Student: The target is the HicB-like antitoxin domain of a bacterial toxin-antitoxin protein: MKRAYPIIIKEEEGDYYVRIPDFNISTQGTDVADAIAMARDAIGLVGIDMQDDKKELPEPYSIKEESEEGDILTLVDVDFTEYRKKNDNRAVKKNLTIPSWLNEEANRAGVNFSRLLQEALMEHLNLR

The starting nanobody is: EVQLVESGGGVVQPGRSLRLSCAASGFIFRVYVMHWVRQAPGKGLEWIGNIYSGGITNYNPSLKSLVTISRDDSTNTLYLQMNSLRAEDTAIYYCARGTGYSSIEGLDYWGKGTLVTVSS

This is the structural model for those sequences.
Amino acid sequence: MKRAYPIIIKEEEGDYYVRIPDFNISTQGTDVADAIAMARDAIGLVGIDMQDDKKELPEPYSIKEESEEGDILTLVDVDFTEYRKKNDNRAVKKNLTIPSWLNEEANRAGVNFSRLLQEALMEHLNLR
Amino acid sequence: EVQLVESGGGVVQPGRSLRLSCAASGFIFRVYVMHWVRQAPGKGLEWIGNIYSGGITNYNPSLKSLVTISRDDSTNTLYLQMNSLRAEDTAIYYCARGTGYSSIEGLDYWGKGTLVTVSS
């Protein structure tokens, strides 16, 4: 699902402060483009968290917030389905069996089993 | 449930340094502006500063040279480093989550606080 939310960007002393009224959160960026990217990230993460808690996403323009002269007003599109895929870092335990000799070799080499498995799965599934 | 738990307080001698921690849970820590506030005995709340998700910090001008705020988003932890502590720094120190611009009025969740006593 895709939505577009208004954001308010204020530049102060070379820093770009961002208000996201509908979610009642704030972020920042190093320039306008970065501020928009940071806002998209914040909306995506808070939005999927709300959905996981079975809360409805706010509608765009559901909260009015006054801007000041010189503020940058823009819209940020967010694809929550796409964002969920990229940012679901919740760990799941898997019980696996490998040959004893391989386990001994891996332990001797100091292998991080979880990281190696993740890398192999991502490559096999063509997700990187 | 949003929880903020401060730690690291205690009795410390003047001139020493102290680092306070705030462990956060129940929300996506890395997207929120986090704040430190203190209250000295018999006084009102004093805003110390904040840190945005990207690491930009803002400080109370009267405290700017004495404090440093940092965050570790991988451990959901907010830090307050205080240097050259003085008796007037004796206070309960709170961490808080921001929902708006940098002010005490925009803070929606607070920890219970940790007491710092600066005494010889």

Where do they meet?

Tutor: Along target strands carrying D15, Y17, R19 and N24 to Q28, and a helical surface from D34 to D49. Numbering is sequential along each chain. The binder's CDR1 touches both regions, while CDR2 and CDR3 meet the strands. All structures and binding changes here come from computer prediction, not laboratory measurement. Each design is compared with the parent, the best so far.

Student: What does I56Q do in CDR2?

Tutor: It is predicted to diminish binding. I56 rests against target D15, Y17 and Q28. Glutamine hydrogen-bonds to D15 and Q28 but leaves Y17, apparently a poor trade.

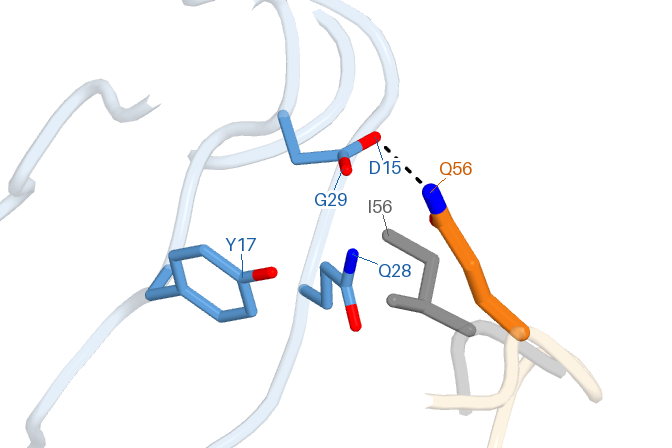
I56Q near target D15, Y17 and Q28, with the old side chain gray, the new orange and target residues blue. The close-ups each come from a single predicted structure, whose polar contacts are dashed; the discussion ignores those that don't recur across predictions.

Student: And I56V with T99I and Y101F in CDR3?

Tutor: That scores far below the parent. Binder T99 and Y101 both meet target R19 in the parent, but this variant cannot be placed reliably, so the cause is unclear.

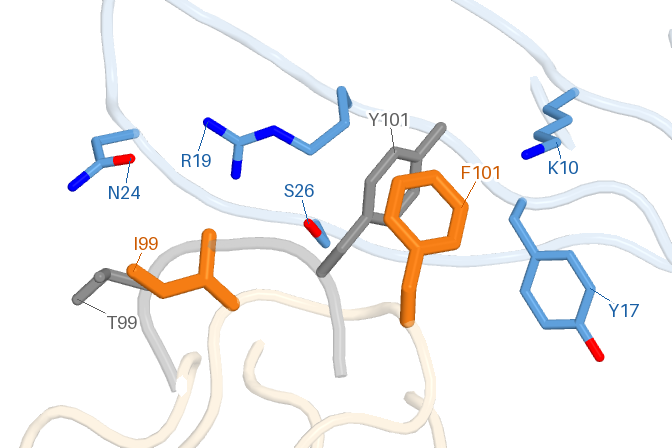
Y101F and T99I near target R19, N24 and S26.

Student: What about R30Y, G55A and G100V, one in each CDR?

Tutor: They are predicted to bind far worse. Tyrosine cannot keep R30's salt bridge to target D41, and replacing glycines may strain the loops, but the pose is too uncertain to tell.

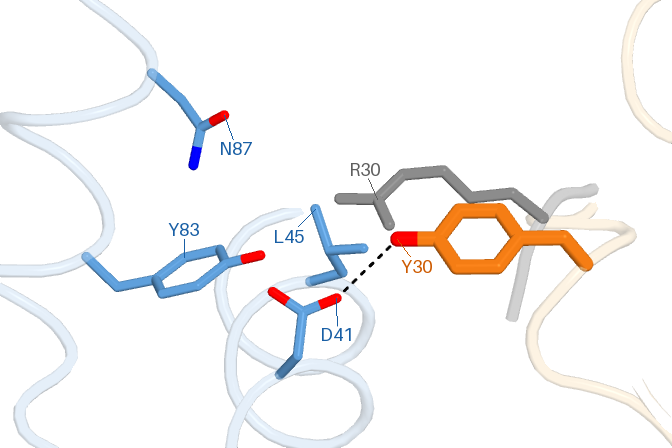
R30Y near target D41 and L45.

Student: How does G54R fare in CDR2?

Tutor: It is predicted to boost binding and joins the parent. The backbone hydrogen bond to target Q28 stays, while arginine adds packing against Q28 and M38 and a salt bridge to D34. A long, positively charged side chain seems to suit this partly greasy, partly acidic patch.

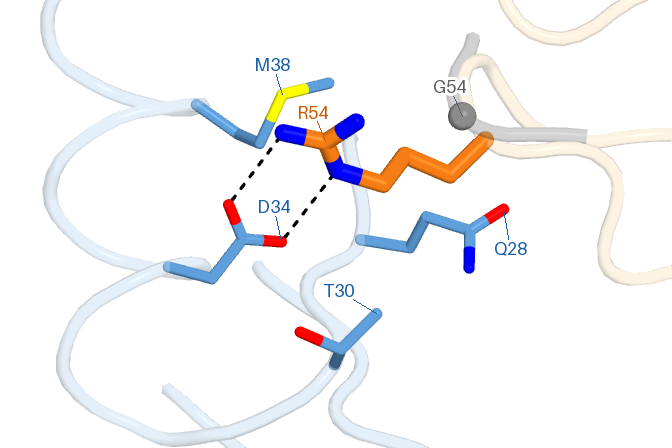
G54R near target Q28, D34 and M38.

Student: And R54L?

Tutor: It scores below the parent. Leucine still lies against target Q28 and M38 but cannot pair with D34, suggesting that the charge matters.

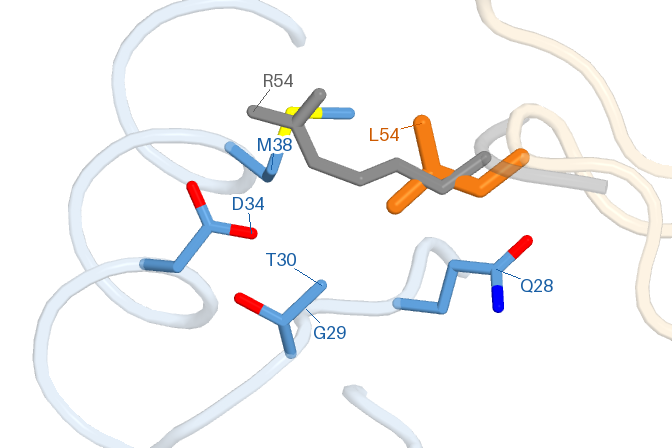
R54L near target Q28, D34 and M38.

Student: R54Y?

Tutor: This design is predicted to bind much worse. Tyrosine touches target M38 and hydrogen-bonds to D41, which apparently cannot replace the D34 salt bridge and the Q28 contacts.

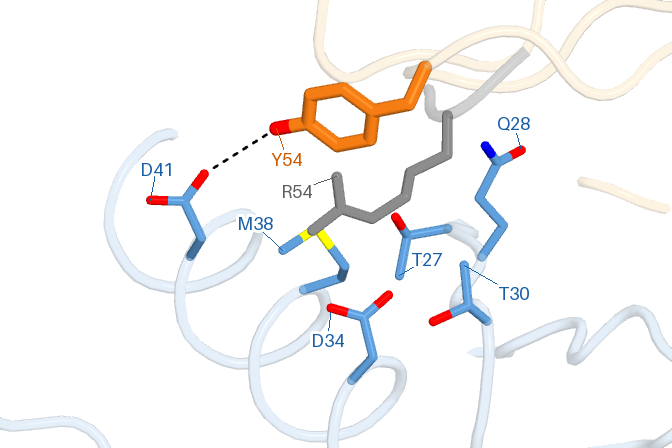
R54Y near target D34, M38 and D41.

Student: What happens with T99F?

Tutor: It is predicted to diminish binding sharply. The ring spreads over target R19, N24, I25, S26 and E65, but backbone hydrogen bonds to R19 and S26 vanish, as do CDR2's to Q28. Its bulk may keep the loops from seating closely.

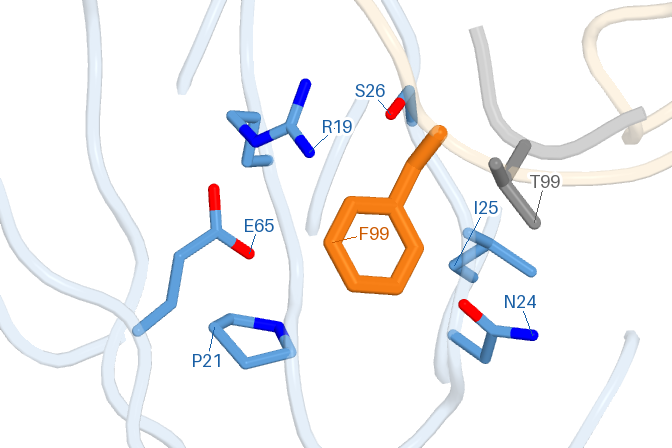
T99F near target R19, N24, S26 and E65.

Student: And I56K?

Tutor: It scores above the parent and is carried forward with R54. Lysine keeps the packing against target D15, Y17 and Q28 and adds a salt bridge to D15, though backbone bonds to Q28 are lost. Given glutamine's result, charge combined with packing is the likely advantage.

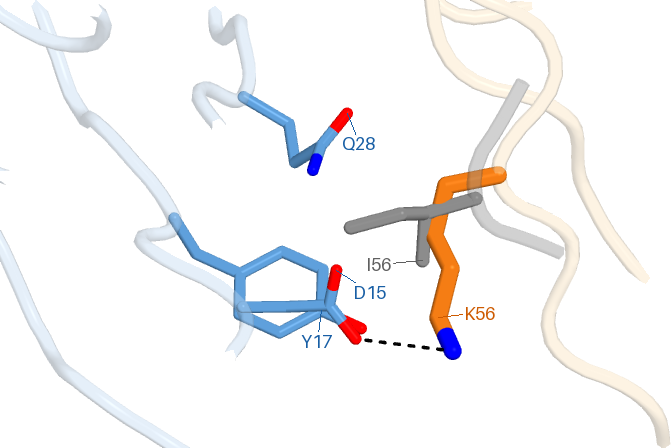
I56K near target D15, Y17 and Q28.

Student: What of R30F, Y52V and R54Y together?

Tutor: They score far below the parent, with no dependable pose. The charges pairing with target D41 and D34 are removed, along with the ring lying on the strands. R54Y already does badly alone, so the others' share is unknown.

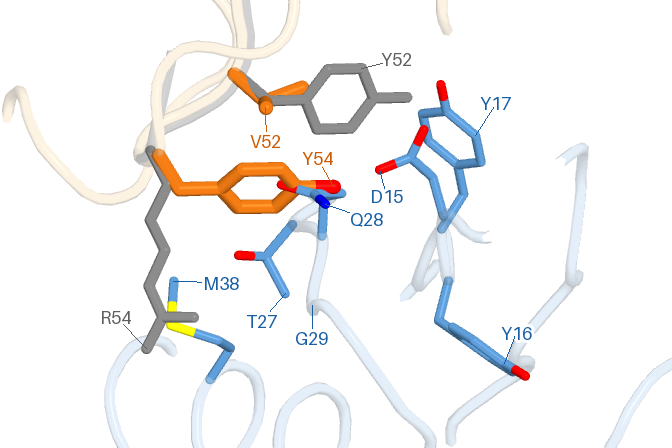
R54Y and Y52V, laid onto the parent's pose, near target Y17, Q28 and M38.

Student: And R54K?

Tutor: Lysine is predicted to bind worse. It retains the contacts with target D34 and M38 and adds some with Q28, so contacts don't explain the drop.

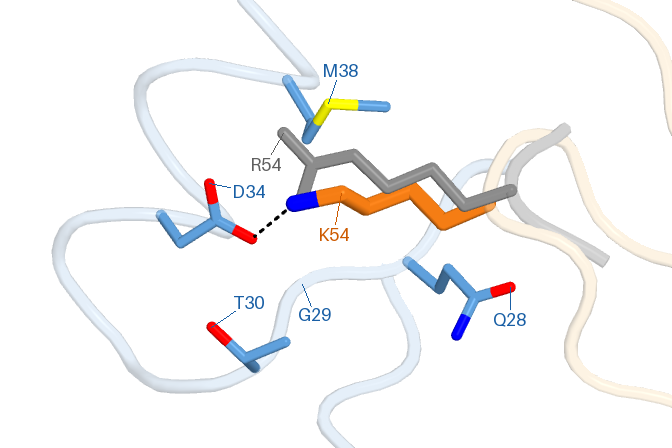
R54K near target Q28, D34 and M38.

Student: How about Y32N, G100N and Y101F?

Tutor: These edits are predicted to diminish binding greatly. In CDR1, Y32 sits against target I25 and V46, whereas asparagine only grazes I25. N100 makes little contact, and F101 gains strand packing but loses the hydrogen bond to target E65. Either loss could matter.

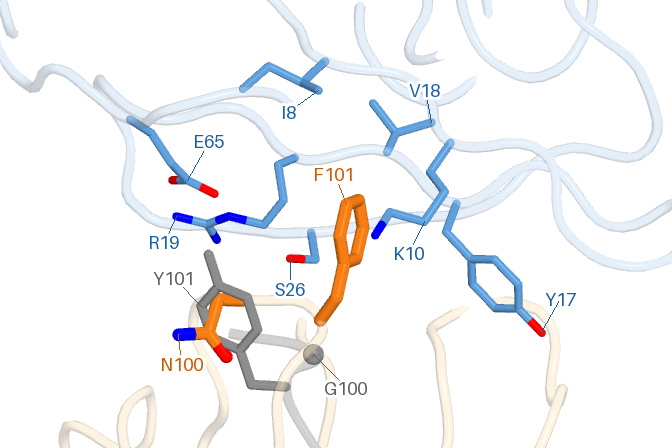
Y101F and G100N near target Y17, R19 and E65.

Student: And Y32A alone?

Tutor: It scores far below the parent. Alanine makes no lasting contact, which suggests that covering the target's hydrophobic I25 and V46 takes a large side chain.

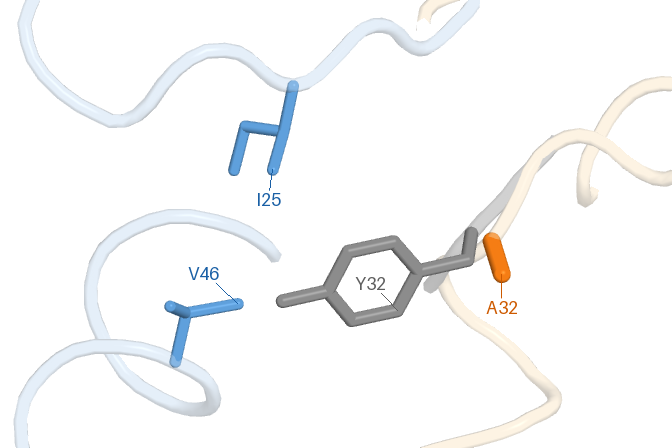
Y32A near target I25 and V46.

Student: What do V33S, Y52S and G100N do?

Tutor: The design is predicted to bind much worse, and the binder shifts. S33 lets go of target S26, and S52 keeps only Q28 of tyrosine's partners. N100 gains a backbone hydrogen bond to S26, apparently too little to offset the lost packing.

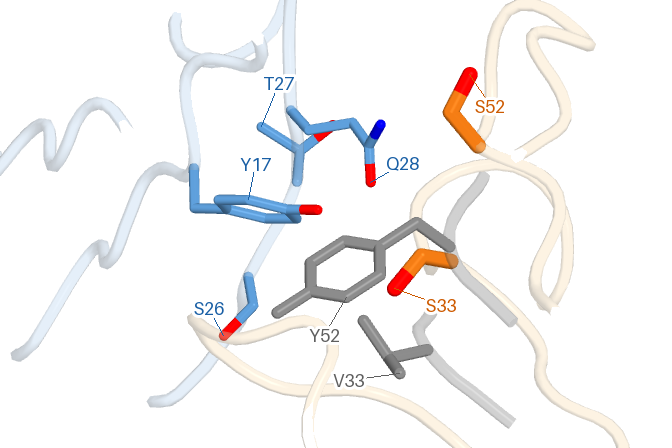
Y52S and V33S near target Y17, S26 and Q28.

Student: And N58F in CDR2?

Tutor: It scores below the parent. Phenylalanine leans on target Y17, which asparagine only brushes, but packing against target D15, S26 and L45 is lost elsewhere. Accommodating the ring may disturb the wider fit.

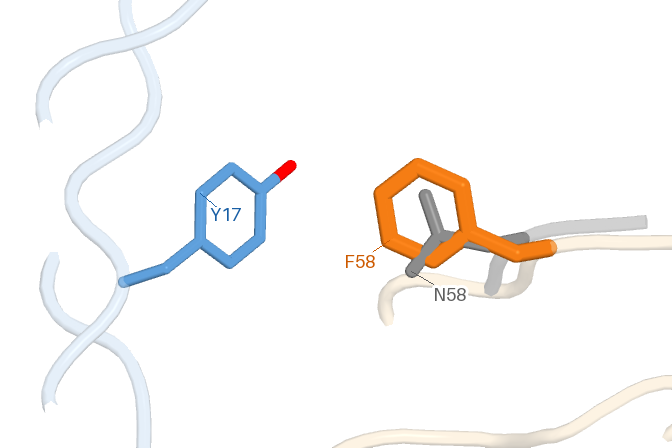
N58F beside target Y17.

Student: What about I28L, Y32N and Y52L?

Tutor: Together they are predicted to diminish binding severely. The binder moves: L28 trades target D49 for V46, N32 swaps hydrophobic packing for a bond to the S26 backbone, and L52 leaves S26 and T27. Losing Y32 plausibly contributes, given Y32A.

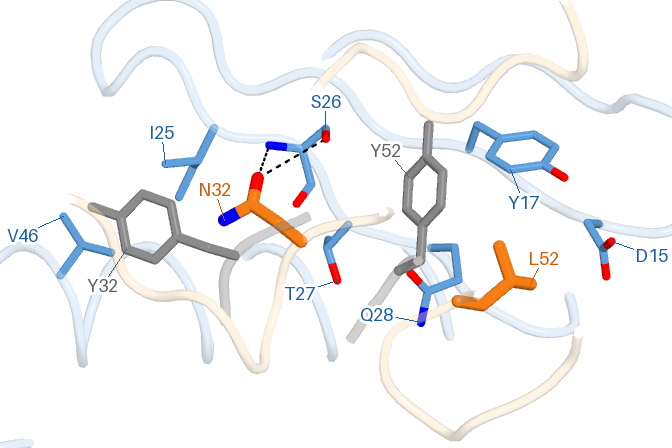
Y52L and Y32N near target Y17, I25, S26 and V46.

Student: And V33I?

Tutor: It scores far below the parent. Both side chains touch target S26, although binder Y52 now loses its own contact there. Crowding is possible, but the contacts hardly explain so large a drop.

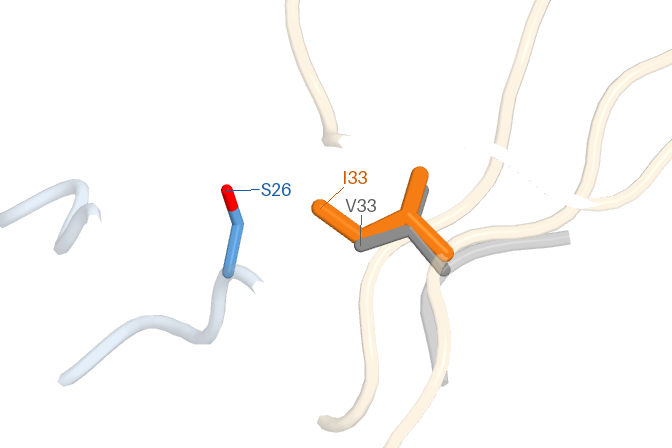
V33I beside target S26.

Student: How do I28V, S53P and N58H fare?

Tutor: They are predicted to boost binding, and all enter the parent. V28 keeps target L45 and D49. P53 gives up serine's hydrogen bond to target T27 but may stiffen CDR2. H58 both packs against target Y17 and hydrogen-bonds to it. No single edit can be credited.

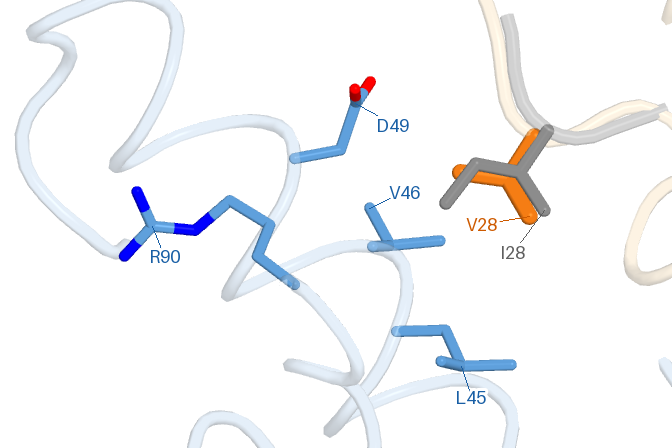
I28V near target L45, V46 and D49.

Student: And R30M, Y52M and P53N?

Tutor: That design is predicted to bind far worse. M30 touches target L45 instead of pairing with D41, M52 loses S26, and CDR1 packing thins elsewhere. N53 restores a hydrogen bond to target T27, seemingly without making up the difference.

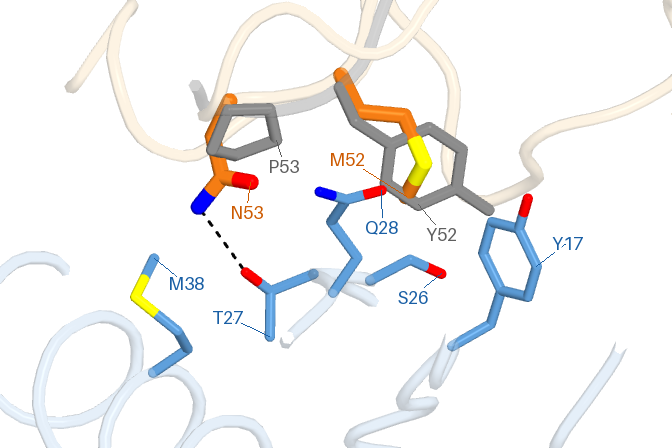
Y52M and P53N near target Y17, S26 and T27.

Student: Which design is best overall?

Tutor: The one carrying I28V, S53P, G54R, I56K and N58H. It is predicted to bind far better than the start, with a confidently modelled interface: EVQLVESGGGVVQPGRSLRLSCAASGFVFRVYVMHWVRQAPGKGLEWIGNIYPRGKTHYNPSLKSLVTISRDDSTNTLYLQMNSLRAEDTAIYYCARGTGYSSIEGLDYWGKGTLVTVSS

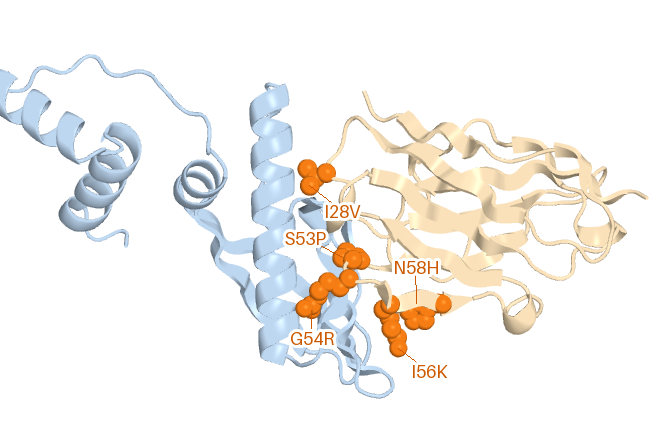
The final complex, with the target pale blue, the binder pale orange and side chains that differ from the start as orange spheres.

Student: So what does this target want from a binder?

Tutor: The predictions favor positive side chains facing its aspartates: binder R30 at D41, R54 at D34 and K56 at D15. Single edits support the latter two, with arginine preferred over lysine at 54, while R30 changes only in combinations.

They also favor aromatic packing, with binder Y32 over target I25 and V46, and Y52 across Y17 and S26 to Q28. Compact valines at binder 28, 31 and 33 fill in around these, H58 meets target Y17, and CDR3 supplies hydrogen bonds from G100 to target S26 and from Y101 to E65.

They disfavor stripping those charges, shrinking Y32 or Y52, adding bulk at binder 33 or 99, and placing phenylalanine at 58. A new contact is expected to help only if the rest of the interface largely keeps its fit.